# Side chains at a minibinder interface with L-threonylcarbamoyladenylate synthase

An isoleucine on a strand near the target's C-terminus lies directly under a helix of the binder, in a nonpolar patch bordered by polar and charged loops. The target is L-threonylcarbamoyladenylate synthase from Flavobacteriales, and the binder is a helical minibinder of 77 residues. All structures and outcomes here come from computer prediction, and none has been measured.

Target sequence: MVTKKCLEILSSGGVIIYPTDTVYGIGCDATNLSSISKINEIKNRKSNTPLICLMNGLEMVKNYVADLPDVSEKYLLDSNEPTTVIFNKSKNIDSYPTSIAVRIPKNKICLQLINKLKKPITSTSANFSGEKIPKYFKEIDKNLLKLVDYSINFDENQQNKASRIVSIDEMSNVKVIRS

Starting binder: SMEDIAREFQKLMDDGPLDHFDEIEKYKDKFGEQLRALGKEFGEHADHDEHVQKLRKIYKSMQESHFELLHERYKNS

The binder's helix 3 covers target Ile86, Ala101, Ile165 and Ile177, while helix 2 runs along the loops bearing target Lys89, Thr98 and Glu170. Each step alters the incumbent, the best design so far, and is compared with it. Changes carry forward only when favored.

## Helix 3 and the target strands

Step 1 makes the change Phe67Gln in helix 3, where the ring rests on target Lys175, Val176 and Ile177. The calculation disfavors it. Glutamine stays against Lys175 and hydrogen bonds to target Ser167, but leaves the valine and isoleucine. Although binder His71 and Arg73 gain hydrogen bonds to the target backbone, polar contacts seem a poor exchange for covering this nonpolar surface.

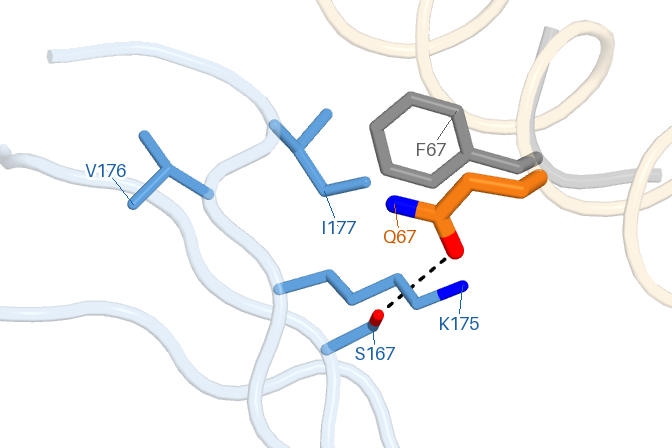
Phe67Gln beside target Ser167, Lys175, Val176 and Ile177, with the old side chain gray, the new one orange and target residues blue. Here and below, any dashes link polar atoms that lie close in one sampled model; some don't hold up in repeat predictions, and the text doesn't count them.

Step 2, Ser77Arg, replaces the binder's terminal residue, whose backbone hydrogen bonds to target Arg178. The variant is disfavored. Arg77 finds no lasting partner, perhaps because a positive side chain is unwelcome near the target's arginine.

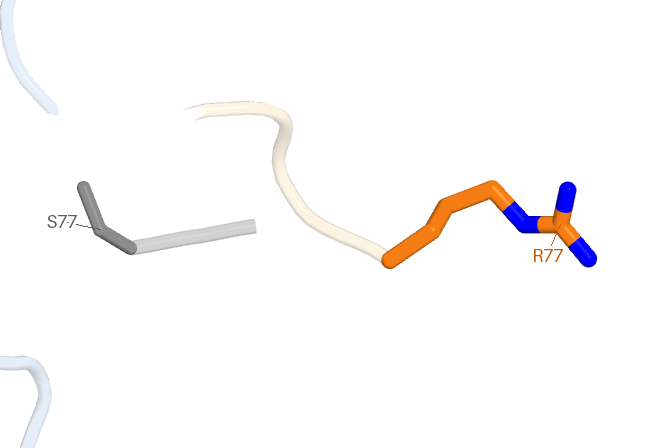
Ser77Arg, with the old binder laid onto the new pose and no target residue near enough to draw.

Step 3 tries Leu70Met at a helix 3 position lying against target Ile86 and Ile177. It is strongly disfavored, and the binder can no longer be placed reliably. Methionine is also nonpolar, so the likely issue is shape: branched leucine may fit these isoleucines better than a longer, more flexible chain.

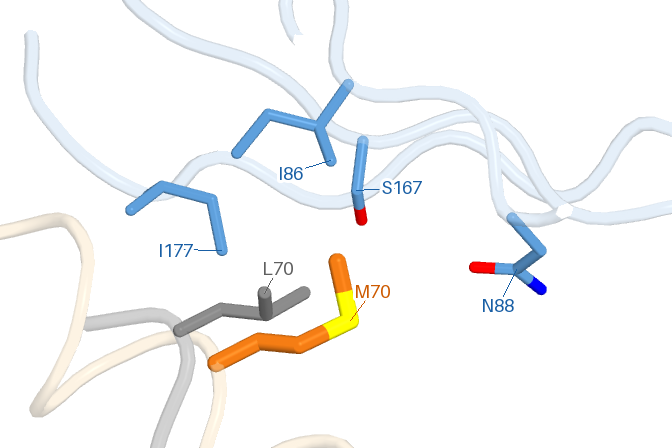
Leu70Met among target Ile86, Asn88, Ser167 and Ile177.

Step 4 pairs Lys28Leu in helix 2 with Tyr74Phe in helix 3. The lysine only grazes target Asn88, while the tyrosine sits on target Ile86, Ala101 and Ile165 and makes a backbone hydrogen bond to Arg178. The calculation disfavors the pair. Leu28 has no steady contact. Phe74 keeps the packing and adds target Pro50, but the Arg178 bond goes, and binder Leu70 slips off Ile86. Removing the hydroxyl may reseat the ring, though either change could be responsible.

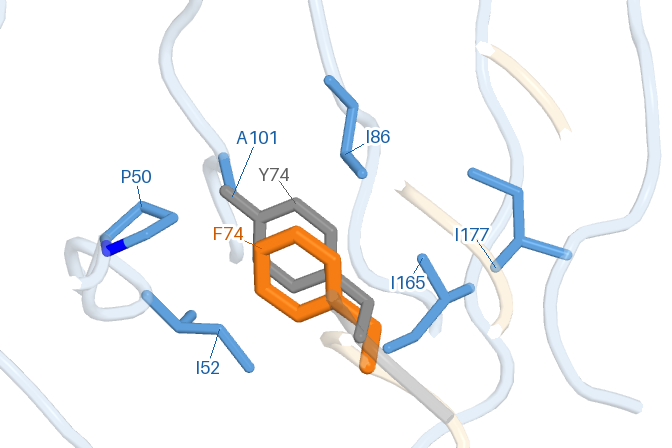
Tyr74Phe with target Pro50, Ile52, Ile86, Ala101, Ile165 and Ile177.

## Both helices and the loops at target Asn88 and Thr98

In step 5, His66Glu puts an acid at a helix 3 position that just brushes target Asn88. This is disfavored. Glutamate is equally peripheral, but binder Glu25 loses its hydrogen bonds to target Thr98 and Ser99, while binder Asp22 gains one to Thr98. The contacts at position 66 itself do not explain the result.

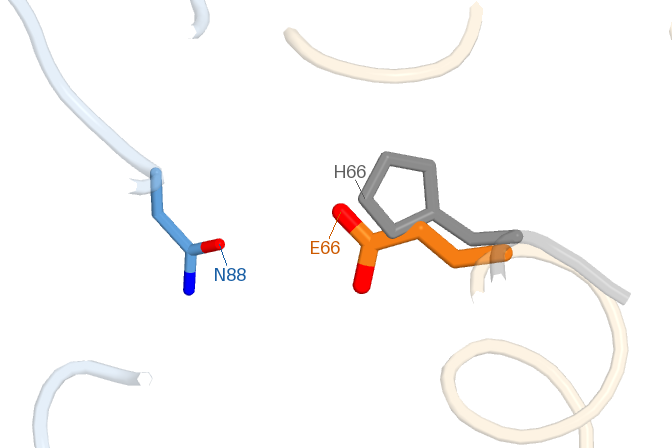
His66Glu next to target Asn88.

Step 6 combines Phe21Ile, Glu33Arg and Leu70Phe. In the incumbent, Phe21 leans on target Pro50, Glu33 forms a salt bridge with target Lys89, and Leu70 meets target Ile86 and Ile177. The calculation disfavors the set heavily and gives no dependable binding arrangement. Lost aromatic packing, repulsion from Lys89 and crowding at position 70 are all plausible, but cannot be separated.

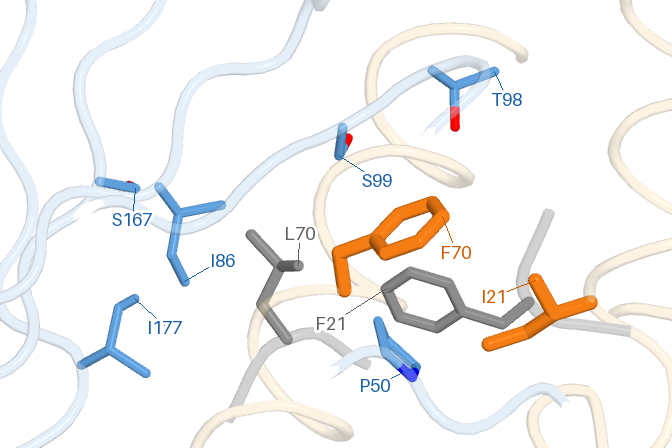
Leu70Phe and Phe21Ile with target Pro50, Ile86, Thr98, Ser99, Ser167 and Ile177.

Step 7 brings Glu25Ala and Asp29Arg into helix 2. Glu25 hydrogen bonds to target Thr98 and Ser99, and Asp29 sits at the fringe of target Asn88 and Thr98. The pair is favored and becomes the incumbent. Ala25 still touches Thr98, and Arg29 lies along target Lys89. Binder Asp22 now hydrogen bonds to Thr98 and binder Phe21 reaches Ser99, although helix 3 sheds some packing. A small residue may let the loop settle closer while arginine extends the interface, but neither change is tested alone.

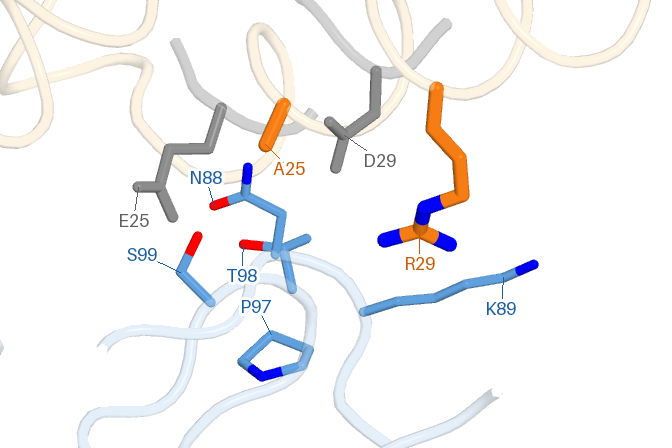
Glu25Ala and Asp29Arg facing target Asn88, Lys89, Pro97, Thr98 and Ser99.

Step 8, Glu33Pro, replaces the helix 2 glutamate that pairs with target Lys89. It is disfavored by a wide margin. Proline makes no stable contact with the target. Beyond removing the salt bridge, it probably distorts the helix, since it lacks the amide hydrogen needed for helical hydrogen bonding.

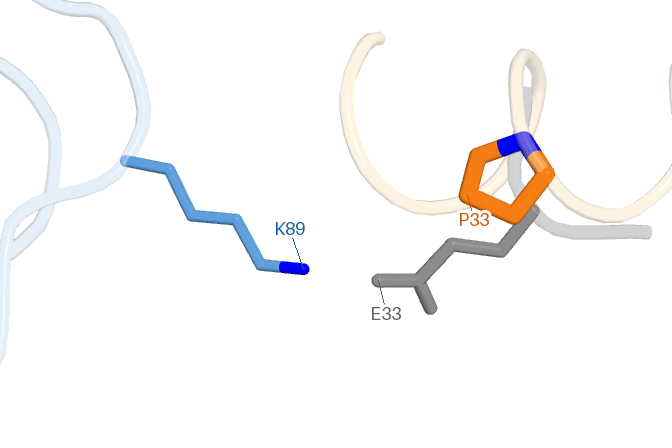
Glu33Pro near target Lys89.

Step 9 lengthens a helix 2 acid with Asp22Glu. The aspartate lies against target Pro97 and Thr98 and hydrogen bonds to the threonine. The calculation favors the change, and it is kept. Glu22 retains the packing and bonds to the backbone of target Thr98 and Ser99, while binder Ala25 and Lys26 leave Thr98. Farther along, binder Lys28 gains a salt bridge with target Asp169, Arg29 meets target Glu170, and Leu35 meets target Met171. Carboxylates suit the backbone amides of a loop, so this anchor may help seat the whole helix.

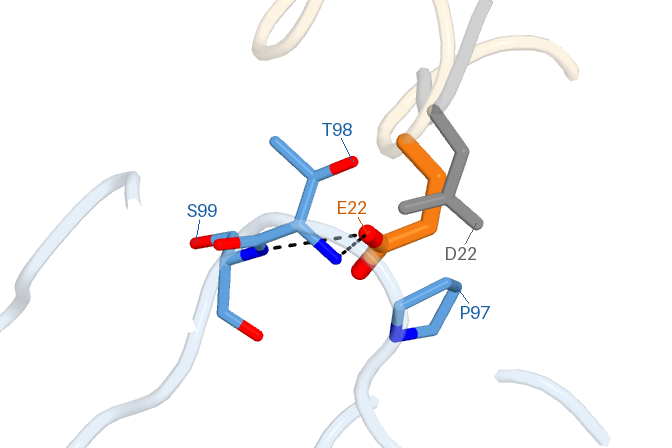
Asp22Glu at target Pro97, Thr98 and Ser99.

## Helix 2 and target Asp169 to Met171

Step 10 is Lys28Phe, at a lysine now making salt bridges with target Asp169 and Glu170. The variant is favored and takes over as incumbent. The ring packs against Asp169, as does binder Tyr59, which gives up its contacts with Glu170. Binder Arg29 gains packing on target Asn88. Exposed salt bridges are often worth little, and broader packing may outweigh both their loss and the approach of binder Glu33 to the like-charged Glu170.

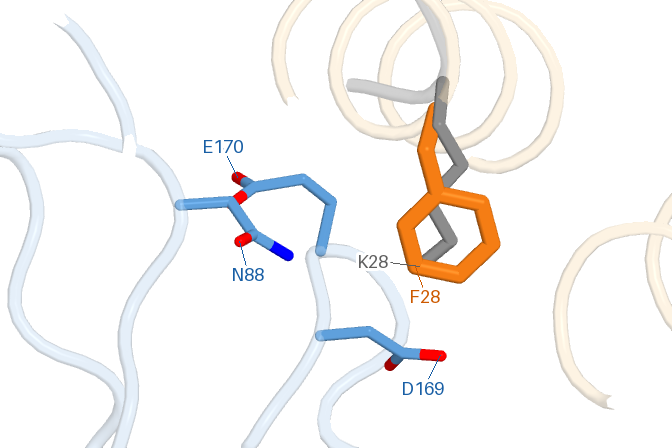
Lys28Phe beside target Asn88, Asp169 and Glu170.

Step 11, Phe28Val, exchanges that ring on target Asp169 for a small branched side chain. The calculation strongly disfavors it. Valine holds no contact, and binder Phe21 and Glu22 lose some of their hold on the Thr98 loop, though binder Lys26 returns to it. Nonpolar character alone seems insufficient here: valine has little reach and is also a poor helix former.

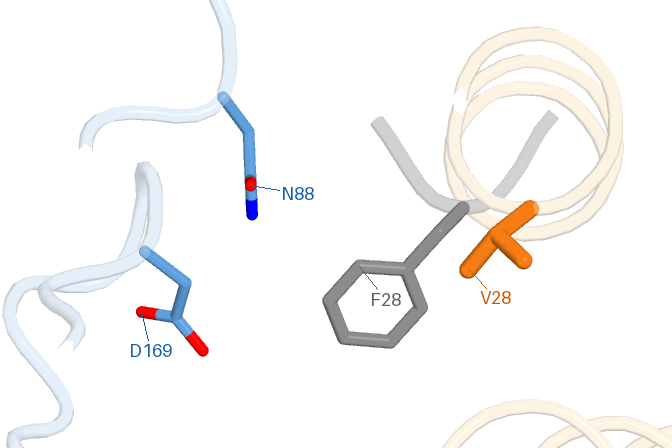
Phe28Val with target Asn88 and Asp169.

Step 12 makes Gly39Leu at a helix 2 position with no regular target partner. The calculation is essentially indifferent, and the incumbent stays. Leucine skims target Met171 while binder Leu35 loses its contact there, suggesting no net gain at this edge.

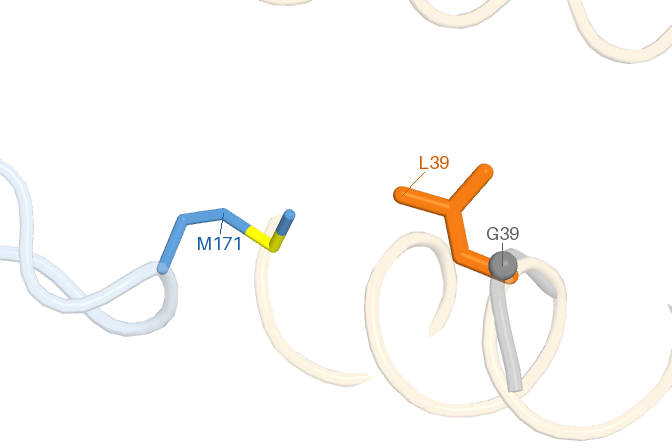
Gly39Leu near target Met171.

## Across the strands and flanking loops

Step 13 alters helix 3 with Gln63Arg, Phe67Met and Tyr74Met. Gln63 hydrogen bonds to target Asp169 and touches Lys175, Phe67 covers target Lys175 and Ile177, and Tyr74 rests on target Pro50, Ile86, Ala101 and Ile165. The combination is sharply disfavored, leaving the binder's position uncertain. Trading rigid rings for flexible chains may undo the fit, and arginine could repel Lys175, but no single cause is isolated.

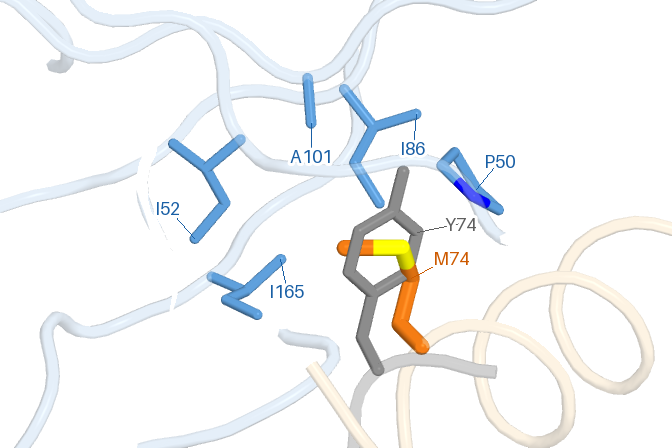
Tyr74Met among target Pro50, Ile52, Ile86, Ala101 and Ile165.

Step 14 alters helix 2 with Asp19Leu, Arg29Pro and Leu35Phe. Asp19 forms a salt bridge with target Lys46, and Leu35 touches target Met171. Arg29 bonds to the backbone of target Asn88 and lies across Asn88, Lys89 and Glu170. The calculation disfavors this variant greatly and yields no trustworthy complex. A proline within the helix is a natural suspect, though the lost charge pair and the bulkier residue 35 may contribute.

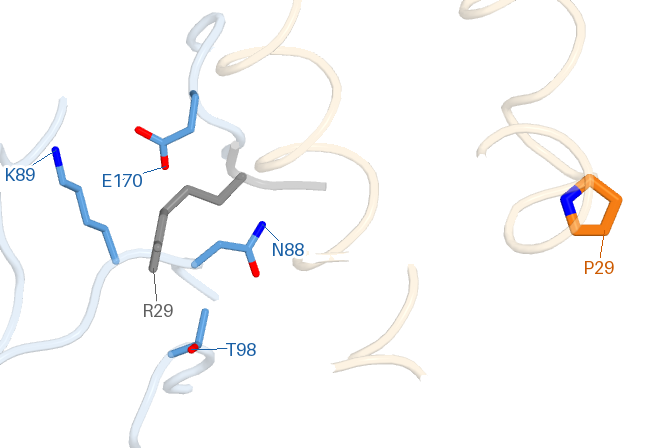
Arg29Pro, with the variant laid onto the earlier design's pose, beside target Asn88, Lys89, Thr98 and Glu170.

Step 15 joins Glu22Asp with His71Lys and Arg73Val. Glu22 grips the target loop from Pro97 to Ser99, while in helix 3 His71 touches target Ile177 and Arg73 touches target Pro50. The set is favored and carried forward. Each new residue keeps its predecessor's contacts, and binder Lys26 regains target Thr98, so the contacts say little about the gain or which change supplies it. Aspartate now makes the same backbone bonds as glutamate, suggesting that the longer acid is unnecessary in this setting.

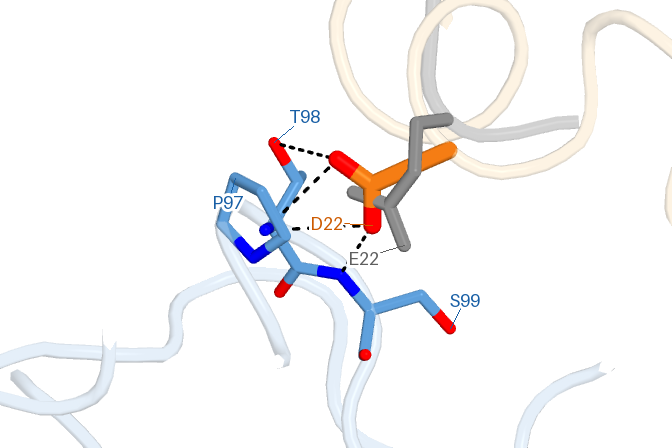
Glu22Asp against target Pro97, Thr98 and Ser99.

## The whole interface

The step 15 design is the best overall. The calculation strongly favors it over the start and predicts its interface with confidence. It carries Glu25Ala, Lys28Phe, Asp29Arg, His71Lys and Arg73Val, with position 22 back at aspartate.

Final binder: SMEDIAREFQKLMDDGPLDHFDEIAKYFRKFGEQLRALGKEFGEHADHDEHVQKLRKIYKSMQESHFELLKEVYKNS

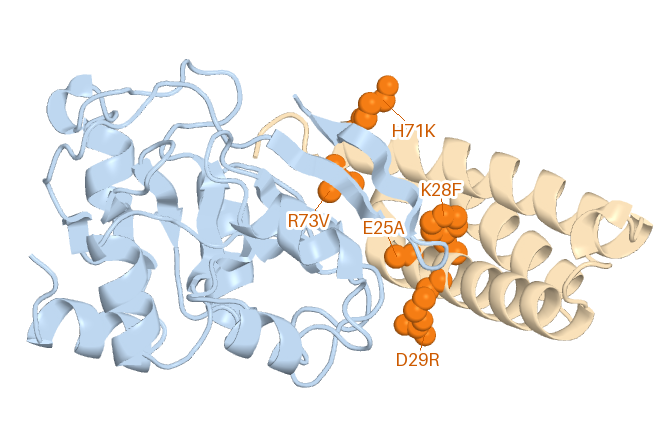
The final complex, with the target pale blue, the binder pale orange and side chains that differ from the start as orange spheres.

Over the target's strands, the predictions favor a well-fitted, largely nonpolar face on helix 3: Phe67 on target Ile177, Leu70 against target Ile86 and Ile177, and Tyr74 among target Pro50, Ile86, Ala101 and Ile165. Single changes support Phe67 and Leu70, whereas the case for Tyr74 rests on combined changes.

Along the loops, they favor an acid at binder position 22 bonding to the backbone of target Thr98 and Ser99, and a phenylalanine ring at 28 against target Asp169. Alanine at 25 and arginine at 29 are favored as a pair. The best design also retains salt bridges from binder Asp19 to target Lys46 and from binder Glu33 to target Lys89.

In the binder, the predictions argue against proline within helix 2, valine at 28, glutamate at 66, glutamine at 67, arginine at 77, and even so mild a replacement as methionine at 70.